The target is the anaerobic ribonucleoside-triphosphate reductase-activating protein from Acetoanaerobium, possibly one domain of it.

Target sequence: MIKICGIEKESIVDGIGLRYVVFAQGCPHKCVGCHNPESHSFDSGNYKMIDEILNDIKRNPLLKGVTFSGGEPFEQANSFIKLSNEIKAFNKERGLNLDIWCFTGYKAEEIVNSKDKAKLELLKSVDILVDGKFDLNLRTIEKPFVGSSNQRIIDINKSNFNNFVLWNDL

Starting binder, a 69-residue minibinder: QLLKILLQKAKASGEDPEIVLKELALEFLQKQVLKENKSPRFNPEFRKIVKKEKDDVLEAVEKEVKENQ

The structures and binding effects below are plausible, but all of them are computed and none has been measured.

## Candidate 1: Phe42 and Lys54

What happens to the starting design with Phe42Trp/Lys54Phe? Phe42, in a binder loop, packs against target residues His35, Val146 and Gly147. Lys54, on helix 3, forms a salt bridge with target Glu10, hydrogen-bonds to its backbone, and also packs on Ile12.

The pair is predicted to be deleterious, so the starting design remains the running best. Trp42 keeps its predecessor's contacts and adds Phe134 and a side-chain hydrogen bond to the backbone of Phe145. Phe54 gains Leu18 but cannot pair with Glu10, and the nearby Lys51–Glu8 salt bridge is lost too. The lost charge pairing may outweigh the added aromatic contact.

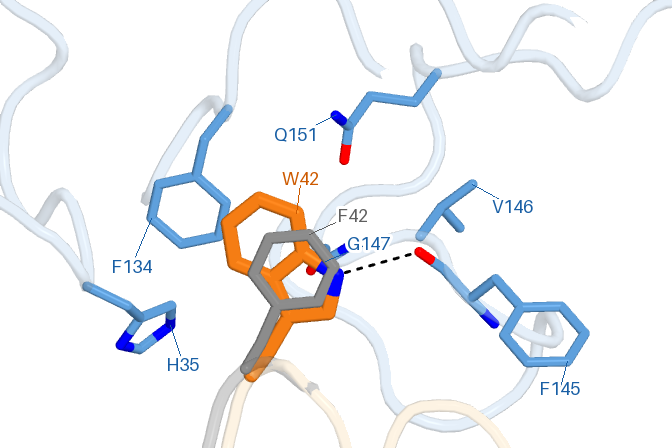
Close-up of Phe42Trp, with the old side chain gray, the new one orange and target residues, including His35, Phe134 and Phe145, blue. Dashes in these pictures mark polar contacts in a single prediction; the text counts only contacts that most of the models share.

## Candidate 2: Leu26, Arg41 and Phe42

Can the starting design take Leu26Asp/Arg41Leu/Phe42Leu? Leu26, on helix 2, packs on target Leu18. Arg41 reaches Val13, Phe103 and Phe145, forms a salt bridge with Asp14 and hydrogen-bonds to Ser69. Phe42 sits against His35, Val146 and Gly147.

Predicted affinity falls sharply, and the mutations are dropped. Asp26 makes only slight contact with Ile12 and Leu18. Leu41 keeps the packing but has no charge for Asp14, and Leu42 retains only His35, which its backbone also hydrogen-bonds. A likely reason is that a charge replaces a greasy side chain at 26 while a useful charge disappears at 41, though the three effects cannot be separated.

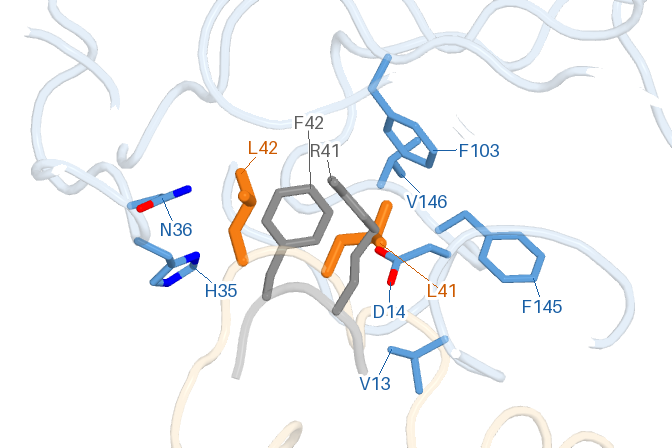
Close-up of Arg41Leu and Phe42Leu near target residues Asp14, His35, Phe103 and Phe145.

## Candidate 3: Leu26, Gln30 and Lys38

Do larger or reshaped hydrophobic side chains help, as in Leu26Ile/Gln30Met/Lys38Phe? Leu26 packs on Leu18. Gln30, also on helix 2, hydrogen-bonds to the backbone of Ile12, Gly15 and Gly17 and packs on Ile12 and Ile16. Lys38, in the loop, shares backbone hydrogen bonds with Ile141 and Phe145 and packs on Glu142 and Pro144.

The set is computed to be unfavorable, and the starting design still leads. Ile26 keeps Leu18 and adds Leu62, while Phe38 packs only on Ile141. Met30 touches Ile16 and Gly17 but has no polar group to satisfy the target backbone, which probably costs something.

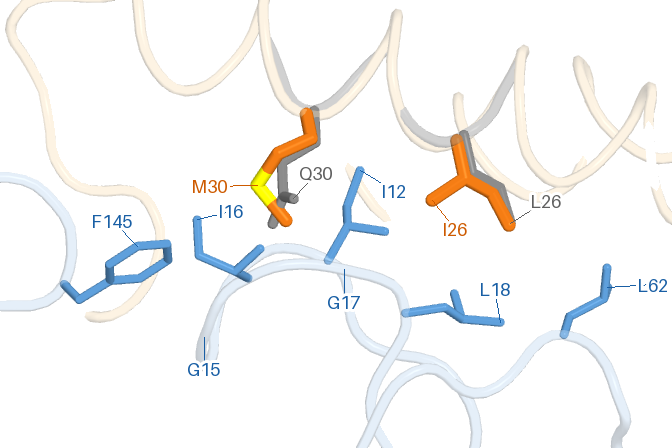
Close-up of Gln30Met and Leu26Ile near target residues Ile12, Gly15, Gly17 and Leu18.

## Candidate 4: Pro40 and Phe46

What if two side chains are exchanged for Pro40Ala/Phe46Met? Pro40 is a loop residue packing on target Val13. Phe46, on helix 3, has no steady contact with the target.

This pair is predicted to be beneficial, so both mutations are carried forward in a new running best. Ala40 makes only marginal contact with Val13, and Met46 still touches nothing on the target. Elsewhere, Leu26 gains Leu62, Gln30 gains Gly17 and Lys38 gains Ile141, while a few loop contacts disappear, including the hydrogen bond from Ser39 to the backbone of Val146. The contacts do not clearly explain the gain, nor show which mutation matters.

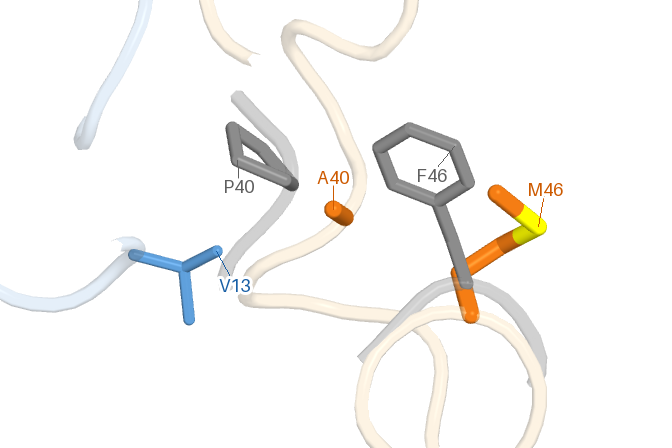
Close-up of Pro40Ala and Phe46Met, with target residue Val13.

## Candidate 5: Leu34, Arg47 and Lys51

Can the running best trade two positive charges for bulk with Leu34Tyr/Arg47Leu/Lys51Tyr? Leu34, on helix 2, packs on target Phe145. On helix 3, Arg47 packs on Val13 and forms a salt bridge with Asp14, while Lys51 pairs with Glu8.

The combination is expected to reduce affinity, and none of it is kept. Tyr34 adds Pro144 and a hydrogen bond to the backbone of Ile12. Tyr51 packs on Glu8 and Ser11 and hydrogen-bonds to Ser11, while Leu47 holds on to Val13. New contacts are therefore plentiful, but two salt bridges to acidic target residues are gone, which may be the larger effect.

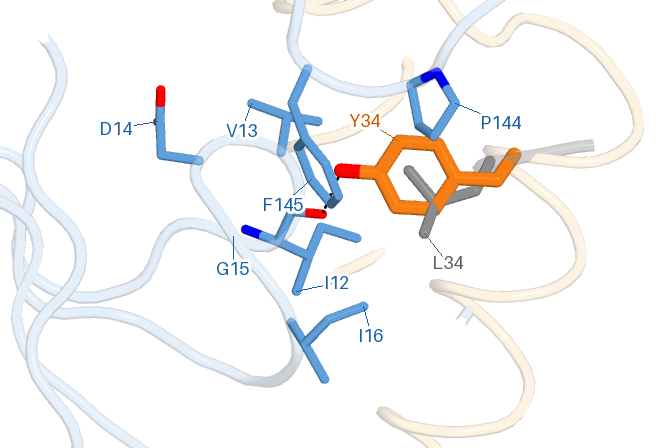
Close-up of Leu34Tyr near target residues Ile12, Pro144 and Phe145.

## Candidate 6: Leu34 and Ala40

Would Leu34Val/Ala40Leu improve the fit by shrinking one hydrophobic side chain and enlarging another? In the running best, Leu34 packs on Phe145 and Ala40 only grazes Val13.

The answer is a predicted loss, so Leu34 and Ala40 stay. Val34 contacts both Pro144 and Phe145, and Leu40 now packs properly on Val13. Lys38 and Arg41 also regain contacts with Phe145, although Gln30 loses Gly17. On contacts alone this looks no poorer, so the result is largely unexplained.

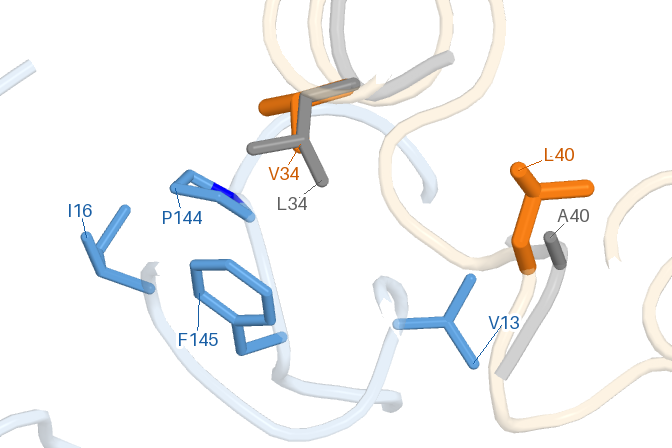
Close-up of Leu34Val and Ala40Leu near target residues Val13, Pro144 and Phe145.

## Candidate 7: Glu23, Lys38 and Lys54

How does the running best respond to Glu23Lys/Lys38Pro/Lys54Ile, which alters three charged positions? Glu23, on helix 2, forms a salt bridge with target Lys64. Lys38 packs on Ile141, Glu142, Lys143 and Pro144. Lys54 pairs with Glu10 and packs on it, Ile12 and Leu18.

Predicted affinity rises, and all three mutations join the running best. Lys23 hydrogen-bonds to the backbone of Pro61 and packs on Leu62. Pro38 retains only Pro144, and Ile54 packs on Ser11 and Ile12. The salt bridges to Lys64 and Glu10 are given up, so the gain may come partly from greasy Ile54 suiting Ile12. No single mutation can claim the credit.

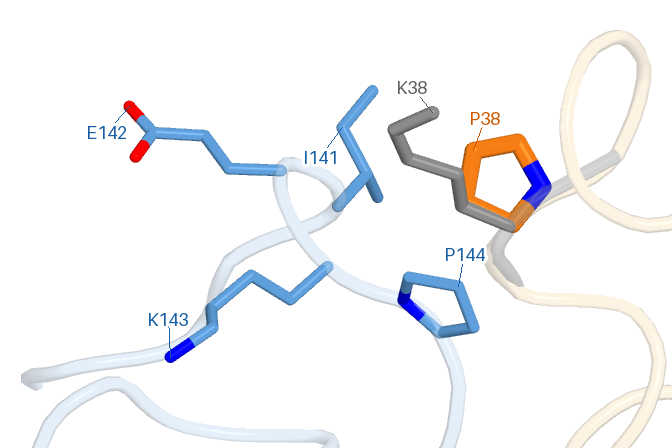
Close-up of Lys38Pro near target residues Ile141, Glu142, Lys143 and Pro144.

## Candidate 8: Gln1, Lys11 and Phe28

Do mutations away from the target matter, such as Gln1Ser/Lys11Arg/Phe28Met? Gln1 lies in the loop at the start of the chain, Lys11 on helix 1 and Phe28 on helix 2. None has a steady target contact.

Together they are predicted to be neutral, and the running best is unchanged. Ser1, Arg11 and Met28 make no steady target contact either, which fits the absence of any clear effect.

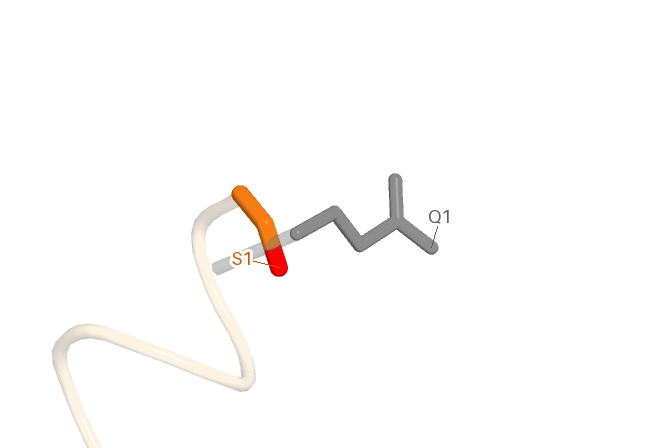
Close-up of Gln1Ser, with no target residue close enough to be drawn.

## Candidate 9: Gln30 and Pro38

What does Gln30Thr/Pro38Lys do, shortening one polar side chain and restoring the original lysine at 38? Gln30 hydrogen-bonds to the backbone of Ile12, Gly15 and Gly17 and packs on Ile12, Ile16 and Gly17. Pro38 packs on Pro144.

The change is computed to be unfavorable, so Gln30 and Pro38 remain. Lys38 picks up Glu142 and Lys143 beside Pro144, but Thr30 keeps only Ile12. Threonine is polar yet shorter, and probably cannot replace glutamine's reach to the backbone.

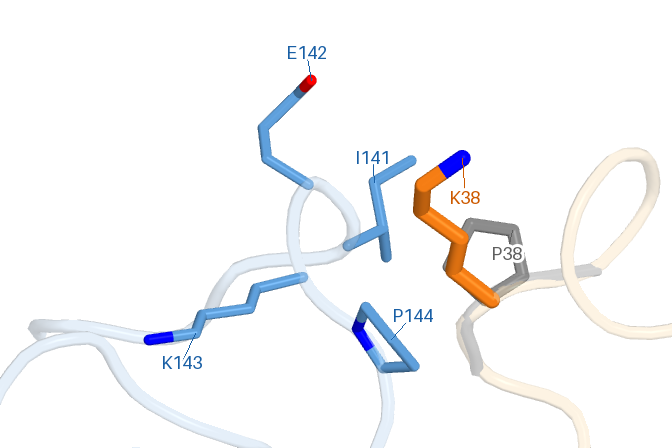
Close-up of Pro38Lys near target residues Glu142, Lys143 and Pro144.

## Candidate 10: Arg41, Phe42 and Arg47

Can uncharged side chains stand in for the arginines, in Arg41Asn/Phe42Met/Arg47Gln? Arg41 and Arg47 both form salt bridges with Asp14 and pack on Val13. Arg41 also contacts Phe103, Phe145 and Ser69, while Phe42 packs on His35, Phe145, Val146 and Gly147.

The trio is predicted to be deleterious and is set aside. Asn41 packs on Val13 and Phe145 and hydrogen-bonds to the latter's backbone. Met42 loses Phe145, though its backbone hydrogen-bonds to His35, and Gln47 hardly meets Val13. With both partners of Asp14 neutralized, lost charge pairing is a reasonable suspect.

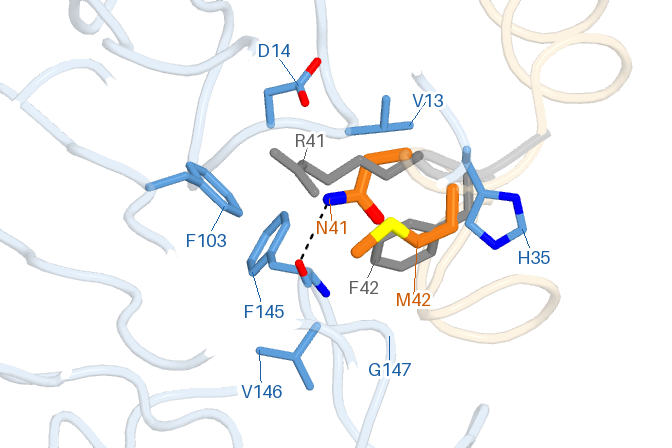
Close-up of Arg41Asn and Phe42Met near target residues Asp14, His35, Phe103 and Phe145.

## Candidate 11: Lys23, Leu26 and Leu29

Is there room for rings along helix 2, with Lys23His/Leu26Phe/Leu29Phe? Lys23 hydrogen-bonds to the backbone of Pro61 and packs on Leu62, Leu26 packs on Leu18, and Leu29 packs on Ile12.

Apparently not: the set is expected to reduce affinity, and the running best stands. Yet His23 keeps its contacts and adds a hydrogen bond to the backbone of Leu62, and both phenylalanines keep their partners. Leu58 loses Leu62. The bulkier rings may fit less well, but the contacts do not settle it.

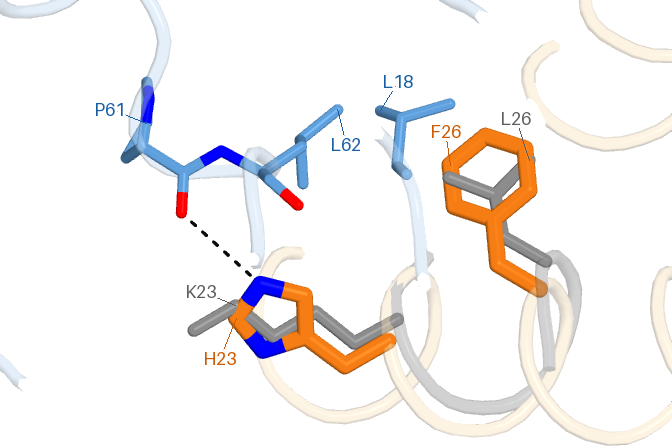
Close-up of Lys23His and Leu26Phe near target residues Leu18, Pro61 and Leu62.

## Candidate 12: Leu34, Phe42 and Lys51

Does tyrosine at 34 fare differently in new company, as Leu34Tyr/Phe42Leu/Lys51Phe? Leu34 packs on Pro144 and Phe145, Phe42 covers His35, Phe145, Val146 and Gly147, and Lys51 pairs with Glu8.

Again predicted affinity falls, and no mutation is adopted. Tyr34 adds Val13 and Phe51 packs on Glu8, Ser11 and Val13, but Leu42 keeps only His35. Arg41 also loses its salt bridge with Asp14. The smaller side chain at 42 and the missing charge at 51 plausibly contribute.

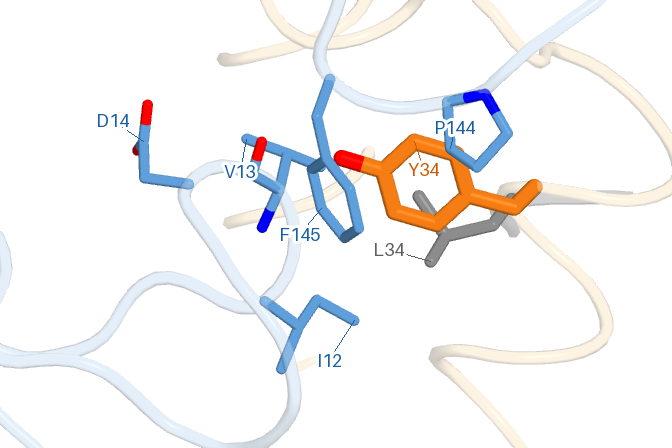
Close-up of Leu34Tyr near target residues Val13, Pro144 and Phe145.

## Candidate 13: Arg41, Ile49 and Leu58

Is arginine itself needed at 41, or will another positive charge do, in Arg41Lys/Ile49Val/Leu58Lys? Arg41 has its salt bridge with Asp14, its hydrogen bond to Ser69 and its packing on Val13, Phe103 and Phe145. Ile49, on helix 3, has no steady target contact, and Leu58 packs on Leu62.

The three together are computed to make little difference, so the running best is retained. Lys41 preserves the salt bridge and packing but not the Ser69 hydrogen bond. Lys58 keeps Leu62 and pairs with Glu10, while Val49 still touches nothing. Keeping the charge at 41 may be why little is lost, though Lys58 could be compensating.

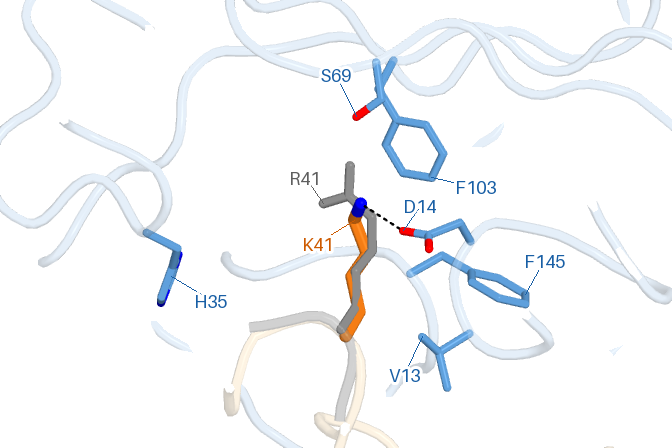
Close-up of Arg41Lys near target residues Val13, Asp14, Ser69 and Phe103.

## Candidate 14: Ser13 and Ala60

What of Ser13Lys/Ala60Leu, on helices 1 and 3? Neither original residue has a steady target contact.

The pair is predicted to be neutral, and neither mutation is carried forward. Lys13 and Leu60 also stay clear of the target, so the interface offers no reason to expect a shift.

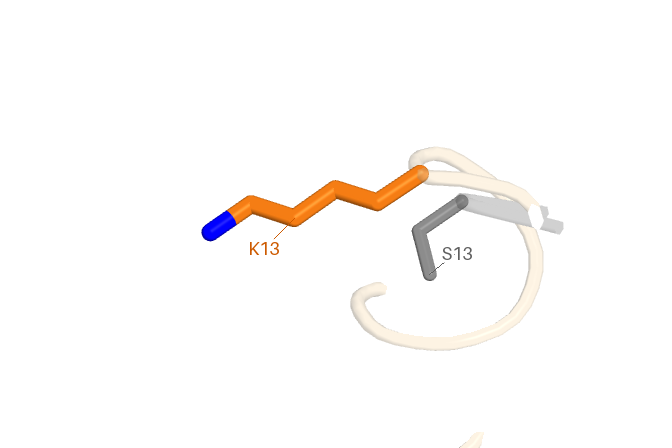
Close-up of Ser13Lys, with no target residue close enough to be drawn.

## Candidate 15: Val33, Leu34 and Ala40

Can neighboring hydrophobic positions be retuned with Val33Asn/Leu34Val/Ala40Ile? Val33, on helix 2, packs on Ile12, Leu34 on Pro144 and Phe145, and Ala40 on Val13.

This candidate is predicted to be deleterious, leaving the running best in place. Asn33 has little contact with Ile12, Val34 loses Phe145, and Ile40 still packs on Val13. Polar asparagine is probably a poor match for greasy Ile12.

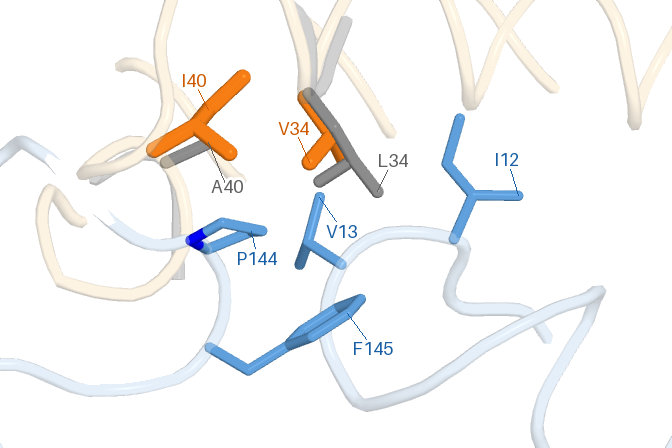
Close-up of Leu34Val and Ala40Ile near target residues Val13, Pro144 and Phe145.

## Candidate 16: Leu26 and Val33

How does the running best tolerate two larger aromatic residues, Leu26Phe/Val33Tyr? Leu26 packs on Leu18, and Val33 on Ile12.

Poorly: a large drop in affinity is predicted, and both mutations are rejected. Phe26 still packs on Leu18, but Tyr33 scarcely meets Ile12, and Ala40, Arg47 and Leu58 each lose a hydrophobic contact. Tyrosine may be too bulky at 33, although the pair was not separated.

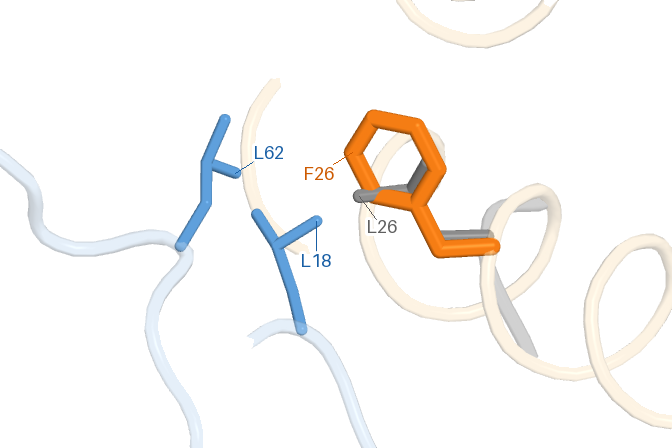
Close-up of Leu26Phe near target residues Leu18 and Leu62.

## The best design and what the target wants

The best design overall is the starting binder with Pro40Ala/Phe46Met and Glu23Lys/Lys38Pro/Lys54Ile. It is predicted to bind better than the start.

Final sequence: QLLKILLQKAKASGEDPEIVLKKLALEFLQKQVLKENPSARFNPEMRKIVKKEIDDVLEAVEKEVKENQ

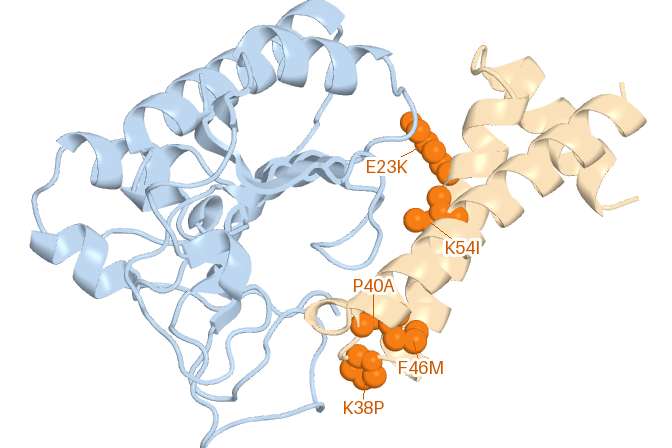
The whole final complex, with the target pale blue, the binder pale orange and the side chains that differ from the start shown as orange spheres.

The predictions favor a binder that meets this target's hydrophobic loops with well-fitted greasy side chains and its acidic residues with positive charge. On helix 2, leucine at 26 and 34 and valine at 33 face Leu18, Pro144/Phe145 and Ile12; every replacement tried there sits in a losing combination. Gln30 seems worth keeping for its side-chain hydrogen bonds to the target backbone, which neither methionine nor threonine reproduces.

Positive charge looks useful at 41 and 47, facing Asp14, and at 51, facing Glu8. Candidates with uncharged residues there all do worse, while lysine at 41 appears tolerable. Phe42 fills the area around His35 and Val146, and tryptophan, leucine and methionine all appear in losing sets.

Small Ala40 and Pro38 belong to winning combinations, as do Lys23 and Ile54, but their separate contributions are unknown. What the predictions advise against is acid or added bulk at 26, polar or bulky residues at 33, and larger hydrophobic residues at 40. Contact counting alone is a weak guide, since several losing candidates gain contacts. Because nearly all these mutations were tried in company, each lesson is a lead to test singly.